# Substitutions in a minibinder against CLAVATA1 receptor kinase

The target was CLAVATA1 receptor kinase from Perkinsela sp. CCAP 1560/4.

Target sequence: MMFPIFLLAHEHETFGQAHEFQLFLMRKILGARQARHPLHETRLVESDMREDDVCIWRGVQCTKGIVTGIVWKQGIRSISLQTVLYEWFPPSIETIDFERLCTRDYVETRCLPGKLRHFRVVACRLRGPFDMQTLPVLLEMLDIRKNDFSGVVHLDLLPQTIQIINLSGNRFTKALVCNHRLPVALQRAYLTQSDEVMFRCICTDEKTLDARLEVGNRSQ

Starting binder sequence: MSEKELNKKLYEFYLDLVKKLKEEVEKSGKPKASIKLIRYDENGKIIYSIEVEVSKDKYTIIQDGEDTKNNLKKFDDLEEAALYLNYYINFLEA

Structure prediction before any mutation:
Amino acid sequence: MMFPIFLLAHEHETFGQAHEFQLFLMRKILGARQARHPLHETRLVESDMREDDVCIWRGVQCTKGIVTGIVWKQGIRSISLQTVLYEWFPPSIETIDFERLCTRDYVETRCLPGKLRHFRVVACRLRGPFDMQTLPVLLEMLDIRKNDFSGVVHLDLLPQTIQIINLSGNRFTKALVCNHRLPVALQRAYLTQSDEVMFRCICTDEKTLDARLEVGNRSQ
Amino acid sequence: MSEKELNKKLYEFYLDLVKKLKEEVEKSGKPKASIKLIRYDENGKIIYSIEVEVSKDKYTIIQDGEDTKNNLKKFDDLEEAALYLNYYINFLEA
């Protein structure tokens, strides 16, 4: 059933409702257990004062009160997060930069924000498949190295804006490549890991990979 | 009517929409029910679409547009799905 949108051309949102819902989404990212506890325990805020303003959360970037990026790197005098759920990012986000977070096991790329241009999640103990075919269409940089992602990686339907891809340090078993479908914007793609990866050219019989694909395996 | 009152009416519209889809699933015994909301430009071309799908106790919102392809959000709560729908459509229209 199709329904045209008649009443949706209202140009002016109420400020309170947009702010409240992005706070709702940001709390969803923390997971139910973590969201029930005071946020100062995560070190996202210094005290319980102003917890409802996500733009003051450590690592959160805003433009005119709207979340546009999140930079969370666990380790040295930094945030202390037990869970990060990837399906709840506000749609306004253009940049995600995570490192060494204790995250959930899985990333559903269809849930990533549509305006996402930079997606970096390094050494976050992520595992399972990573669906390259449903990456956000404006994506410019993808860096998922040093995780436990596995299975088949598809390099044949990449976003046309993609410039850098780093898949190294994972557990992928196969990569499907179509040299002539590689985006013109692509500068380099890295897939170097300890486990062997079988590369398969799916649109030609040739086994010669495009020079922009830097592949191999590391002993140990 | 104030902006607050208009926004509440829009939320109530989306809430009713999602409830009707849930009722359809419950009455029909089908595995799912859905509706597609479509935004057109002046020339009748589709700018974006949002599919609202209800199956069992899952509420799925799928958005397509010029800058998005098959973008997905899943909810376990009907009211949260309606709130997201209202928020996201306002975001797309901004």

All structures and outcomes below were predicted by computation, and none was measured in an experiment.

## Design 1: Ile35Leu, Glu66Arg, Glu80Leu

Together, Ile35Leu, Glu66Arg and Glu80Leu ranked worse than the starting binder, which remained the parent. In the binder's second helix, Glu80 had rested against target Phe24 and formed a salt bridge with target Lys28; leucine kept only the Phe24 contact. Binder position 35 loosened its hold on target Met1, position 66 lost a faint contact with target Val137, and the binder shifted. The missing charge pair was a plausible cost, though its effect was not isolated.

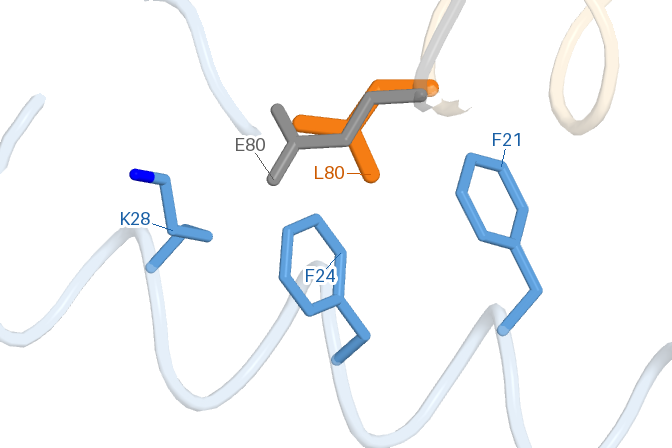
Glu80Leu with target Phe21, Phe24 and Lys28, showing the old side chain in gray, the new one in orange and target residues in blue. Each close-up shows one of several predicted models, with close polar atoms joined by dashes; the text follows the consensus of the predictions, so the two can differ.

## Design 2: Tyr84His

Tyr84His was predicted to weaken binding greatly and was dropped. Tyr84, also in the binder's second helix, had lain against target Phe21, whereas the histidine variant could not be placed reliably on the target. A smaller, more polar ring probably covered this hydrophobic surface too poorly.

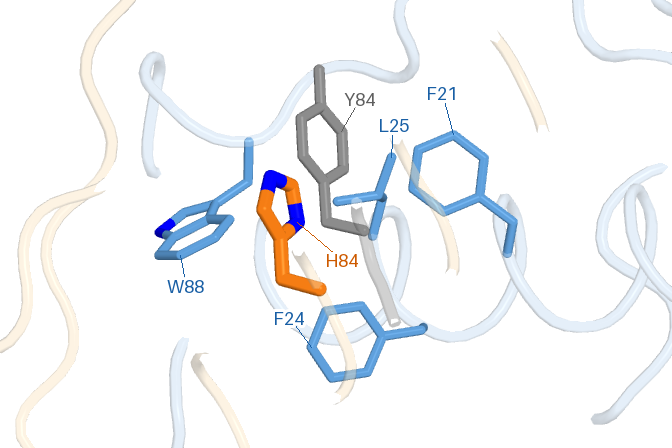
Tyr84His with target Phe21, Phe24, Leu25 and Trp88.

## Design 3: Glu3Asn, Ile47Val, Lys74Arg

The design carrying Glu3Asn, Ile47Val and Lys74Arg ranked better and became the parent. In the binder's first helix, Glu3 had only grazed target His10 and Thr14, while Asn3 settled against target Glu13. Removing a negative charge beside that acidic loop may have helped.

Binder position 47 had no lasting target contact in either form. Position 74 exchanged a slight touch on target Trp88 for a place near the like-charged target Arg110, hardly an obvious benefit. Elsewhere, binder Asn90 gained a hydrogen bond to target Gln17. No single substitution could be credited.

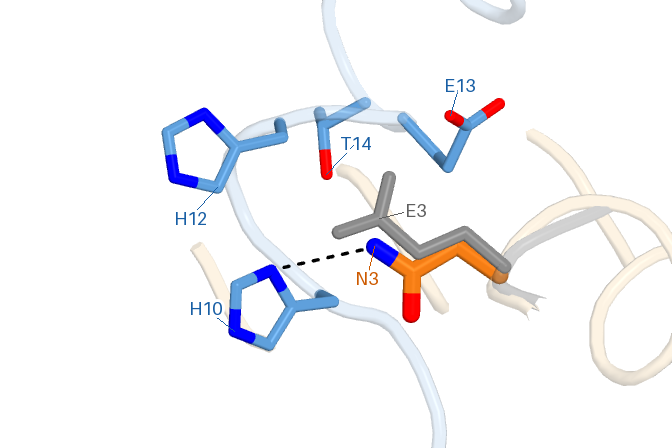
Glu3Asn with target His10, His12, Glu13 and Thr14.

## Design 4: Phe13Glu, Val18Leu, Glu23Lys, Gln63Glu

Phe13Glu, Val18Leu, Glu23Lys and Gln63Glu were jointly predicted to be helpful, and all were carried forward. None of these sites, in the binder's first helix and third strand, engaged the target steadily before or after.

The binder nevertheless moved. Its loop residue Asn71 gained contact with target Pro91 and backbone hydrogen bonds with target Arg110 and Leu112. Meanwhile, binder Asn70 lost its hydrogen bonds to Arg110, and binder Asp67 left target Leu138. The benefit appeared indirect, perhaps arising from this reseated loop.

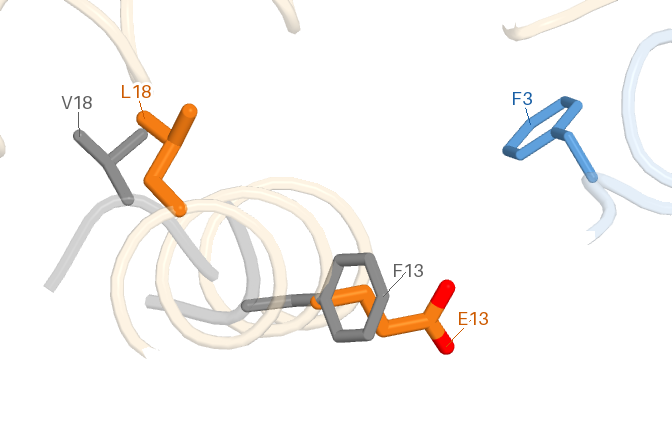
Phe13Glu and Val18Leu with target Phe3.

## Design 5: Asn7Leu, Lys20Gly, Tyr84Trp, Tyr87His

Combining Asn7Leu, Lys20Gly, Tyr84Trp and Tyr87His gave a far poorer predicted binder, so the parent stood. No dependable complex emerged. In the parent, binder Tyr84 had met target Phe21, and binder Tyr87 had spanned target Ala18, Phe21 and Pro91. Tryptophan may have crowded this patch while histidine underfilled it. Binder Asn7 had only brushed target Gln17, and binder Lys20 had no steady partner, although glycine there could have destabilized the helix.

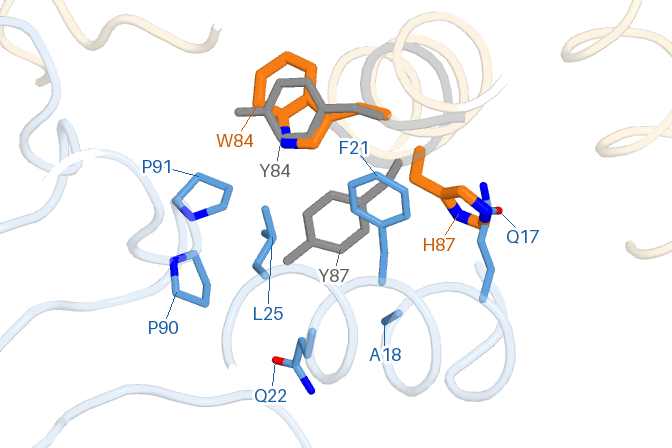
Tyr87His and Tyr84Trp, with the variant superimposed on the parent's pose, beside target Ala18, Phe21, Leu25 and Pro91.

## Design 6: Tyr48Trp, Glu80Phe, Phe91Arg

Tyr48Trp, Glu80Phe and Phe91Arg ranked far worse as a set and were discarded. The binder's placement became uncertain. Its Phe91 had nestled against target Pro91, Ser92 and Lys115, so arginine may have brought an unwelcome positive charge near that lysine. Binder Glu80, which had touched target Phe24, became a bulky neutral ring, while binder Tyr48 had made no stable target contact. Their separate contributions remained unknown.

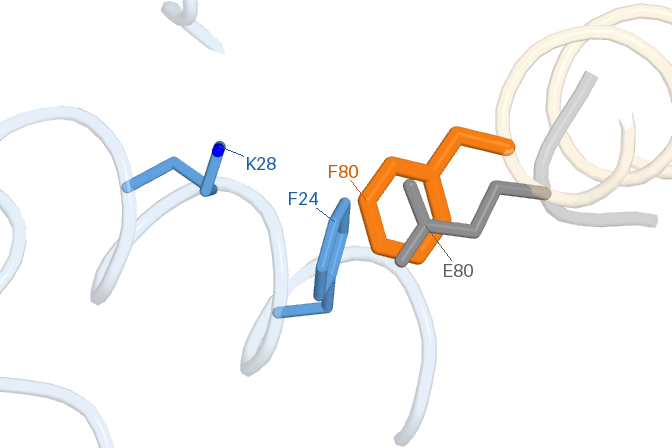
Glu80Phe with target Phe24 and Lys28.

## Design 7: Glu80Ala

On its own, Glu80Ala was predicted to be very harmful and was not kept. Alanine still reached target Phe24, but the binder shifted, and its Asn71 lost contact with target Pro91 and backbone pairing with target Arg110 and Leu112. Other hydrogen bonds to Arg110 formed instead.

Every replacement of Glu80 so far had removed its charge, suggesting that attraction to target Lys28 mattered. That inference was tentative, since this parent had not shown the salt bridge.

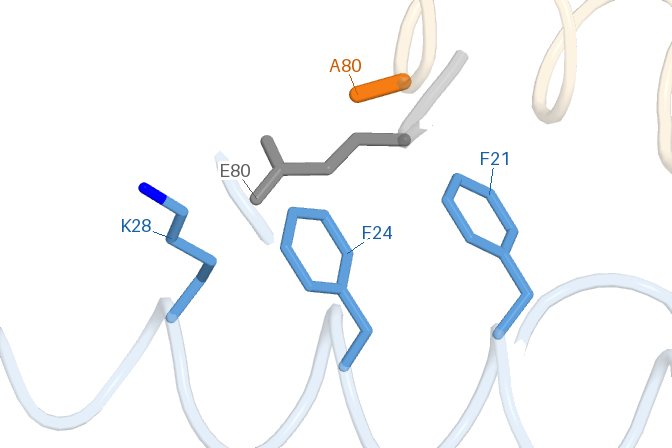
Glu80Ala with target Phe21, Phe24 and Lys28.

## Design 8: Arg74Asp, Tyr87Val, Phe91Ile

With Arg74Asp, Tyr87Val and Phe91Ile, the design ranked far worse and was set aside. It had no trustworthy bound arrangement. In the parent, binder Arg74 had formed a salt bridge with target Glu108, which aspartate would be expected to repel. The other substitutions replaced rings bordering target Pro91 with smaller, beta-branched side chains, which probably reached less of that surface.

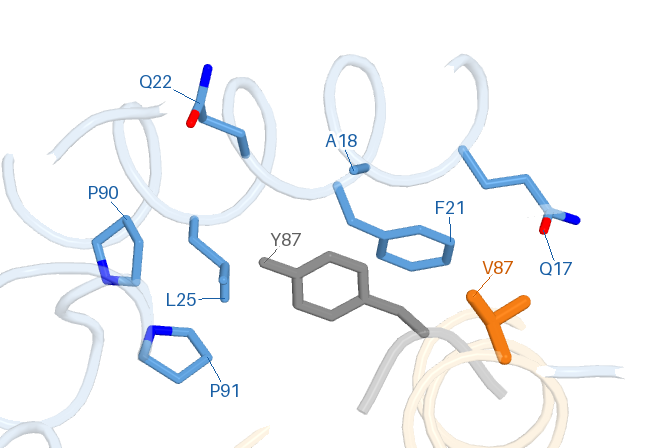
Tyr87Val with target Ala18, Phe21, Leu25 and Pro91.

## Design 9: Arg39Val

Arg39Val was predicted to weaken binding sharply, leaving the parent unchanged. Neither side chain at this site in the binder's first strand held a steady target contact, so local interactions did not explain the result. The binder moved, losing the contacts of its Asn71 with target Pro91 and Leu112, and the hydrogen bond from its Lys73 to target Phe89. Gains such as a hydrogen bond from binder Tyr87 to target Glu20 apparently did not compensate.

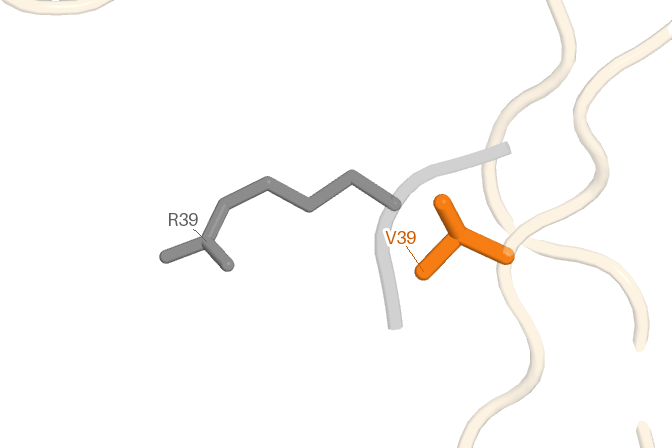
Arg39Val, with the parent superimposed on the new pose and no target residue near enough to draw.

## Design 10: Leu83Ile

Leu83Ile produced a much poorer predicted binder and was rejected. From the binder's second helix, leucine had reached target Phe21; isoleucine made no lasting target contact. The binder shifted, and its Asn71 again lost its hold on target Pro91, Arg110 and Leu112. Branching closer to the backbone probably spoiled the fit despite similar size and hydrophobicity.

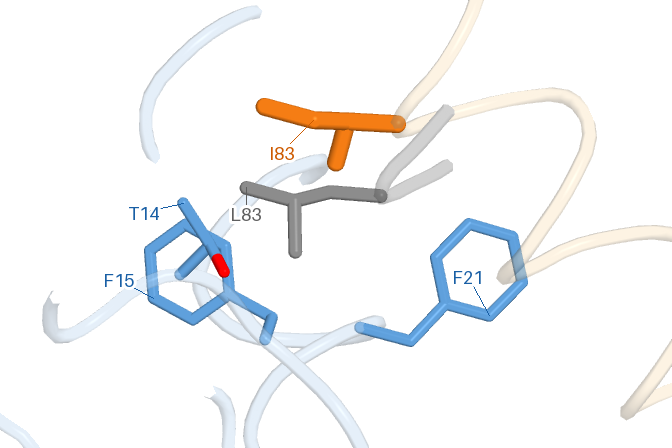
Leu83Ile with target Thr14, Phe15 and Phe21.

## Design 11: Tyr40His, Asn70Asp, Phe75Tyr, Tyr87Phe

The combination of Tyr40His, Asn70Asp, Phe75Tyr and Tyr87Phe was predicted to be strongly harmful and was dropped. The modelled complex was too uncertain to interpret. Binder Phe75 had sat against target Phe24 and Trp88, where an added hydroxyl might be costly to bury. Binder Tyr87 lost its hydroxyl beside target Ala18, Phe21 and Pro91. Binder Asn70 had only skimmed target Arg110, Leu112 and Gly114, and binder Tyr40 had no steady partner. Any of these changes could have contributed.

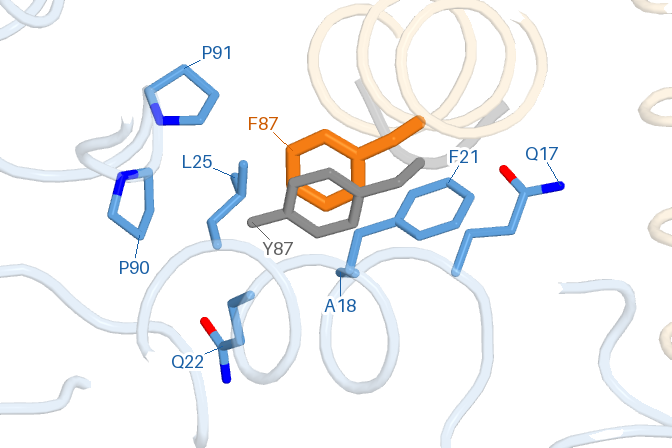
Tyr87Phe with target Ala18, Phe21, Leu25 and Pro91.

## Design 12: Glu51Lys

Glu51Lys was predicted to strengthen binding, and this design became the parent. Neither residue at this site in the binder's second strand contacted the target consistently. As the binder shifted, its Asn70 gained a hydrogen bond to the backbone of target Thr109 and contact with target Pro136. Binder Tyr87 left target Ala18 and Pro91, and binder Phe91 left target Lys115. The charge reversal presumably acted indirectly, in a way these contacts did not reveal.

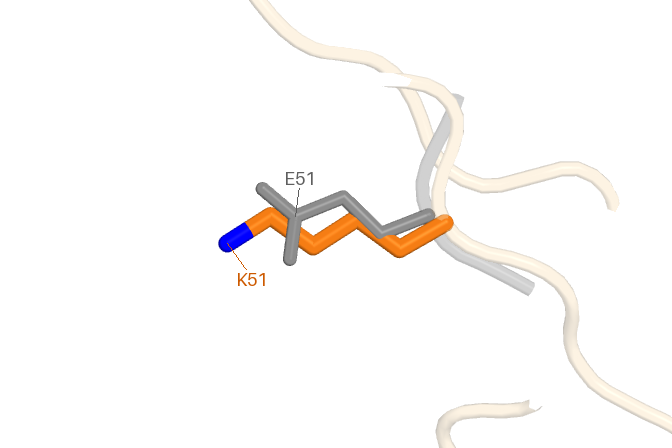
Glu51Lys, with no target residue close enough to show.

## Design 13: Ile38Thr, Lys73Gly, Phe75Val

Introducing Ile38Thr, Lys73Gly and Phe75Val made the design rank far worse, and the parent was retained. No convincing binding mode remained. In the binder's fourth strand, Lys73 had lain along target Glu87 and Trp88 and hydrogen-bonded to the backbone of target Glu87 and Phe89. Nearby, binder Phe75 had contacted target Phe24 and Trp88. Cutting back both side chains probably stripped away an anchor. Binder Ile38 had paired with target Ile5 through its backbone, which threonine could in principle also do.

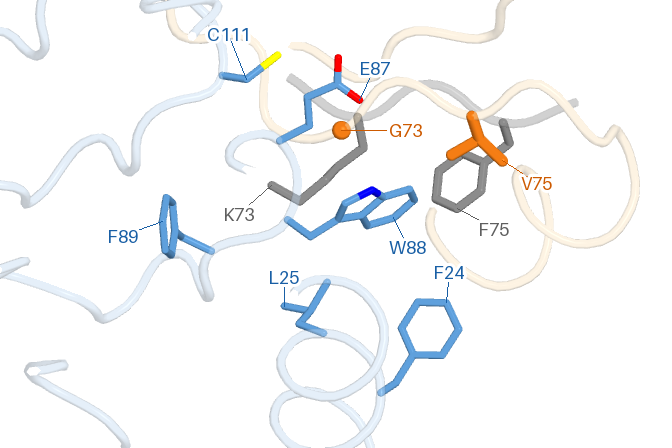
Lys73Gly and Phe75Val with target Phe24, Glu87, Trp88 and Phe89.

## Design 14: Leu72Lys, Tyr87Trp, Tyr88Leu

Leu72Lys, Tyr87Trp and Tyr88Leu yielded a far poorer predicted binder and were not carried forward. The variant's position on the target was unresolved. Leu72, in the binder's loop, had paired with the backbone of target Arg110 and leaned on that residue and target Cys111, so lysine risked charge repulsion. Binder Tyr87 had touched target Glu20 and Phe21, and binder Tyr88 had touched target Phe21 and Pro91. Reshaping both may also have disturbed the helix's fit.

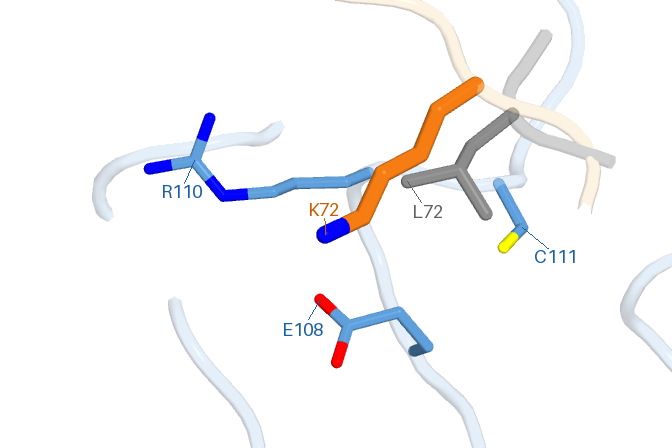
Leu72Lys with target Glu108, Arg110 and Cys111.

## Design 15: Tyr88Phe

Tyr88Phe ranked better than the parent and was kept. Tyrosine had contacted target Phe21 and Pro91, while phenylalanine retained only Pro91. However, binder Leu83 regained target Phe21, binder Tyr87 regained target Ala18, and binder Asn7 met target Gln17, although binder Tyr84 lost target Leu25. Removing the hydroxyl while preserving the ring may have let neighbouring side chains settle more favorably.

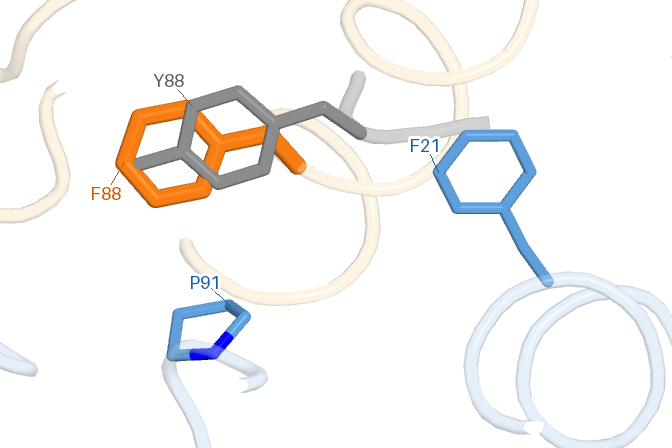
Tyr88Phe with target Phe21 and Pro91.

## The resulting binder

Design 15 was the best overall, ranking far better than the start, with a confidently predicted interface. It carried Glu3Asn, Phe13Glu, Val18Leu, Glu23Lys, Ile47Val, Glu51Lys, Gln63Glu, Lys74Arg and Tyr88Phe.

Final binder sequence: MSNKELNKKLYEEYLDLLKKLKKEVEKSGKPKASIKLIRYDENGKIVYSIKVEVSKDKYTIIEDGEDTKNNLKRFDDLEEAALYLNYFINFLEA

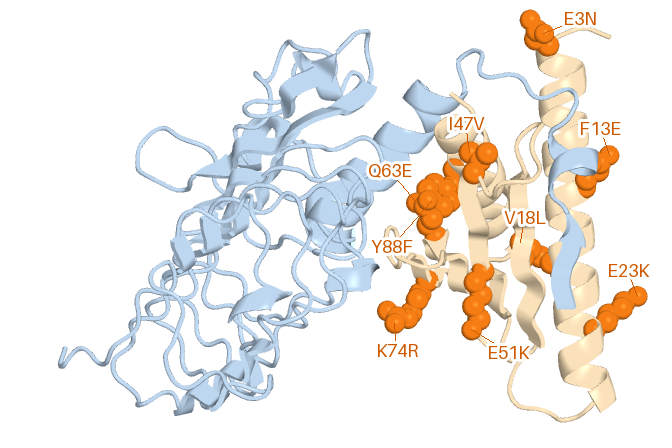
The whole final complex, with the target in pale blue, the binder in pale orange and side chains that differ from the start as orange spheres.

## What the predictions favored

Against the target's hydrophobic patch around Phe21 and Pro91, the predictions favored a binder helix bearing Leu83 and aromatic rings at Tyr84, Tyr87, Phe88 and Phe91. They also favored glutamate at binder position 80, which met target Phe24 and formed a salt bridge with target Lys28 in the final model.

In the binder's loop and fourth strand, the preferred arrangement had Asn70, Asn71 and Leu72 hydrogen-bonding to the target backbone around Arg110. Binder Lys73 and Phe75 supplied a long basic side chain and a nonpolar ring against target Trp88, and binder Arg74 paired with target Glu108. In the first strand, binder Lys36 and Ile38 made backbone hydrogen bonds with target Phe3 and Ile5, supported by the binder's hydrophobic Ile35 and Leu37.

The clearest substitutions to avoid were Tyr84His, Leu83Ile, Glu80Ala and Arg39Val, each predicted to be very harmful alone. Replacements at binder positions 72, 73, 75, 87 and 91 fared badly too, but were tried only in combinations. Overall, the predictions favored preserving the shape of the central side chains and varying the periphery, checking each change because even a site without target contacts could matter greatly.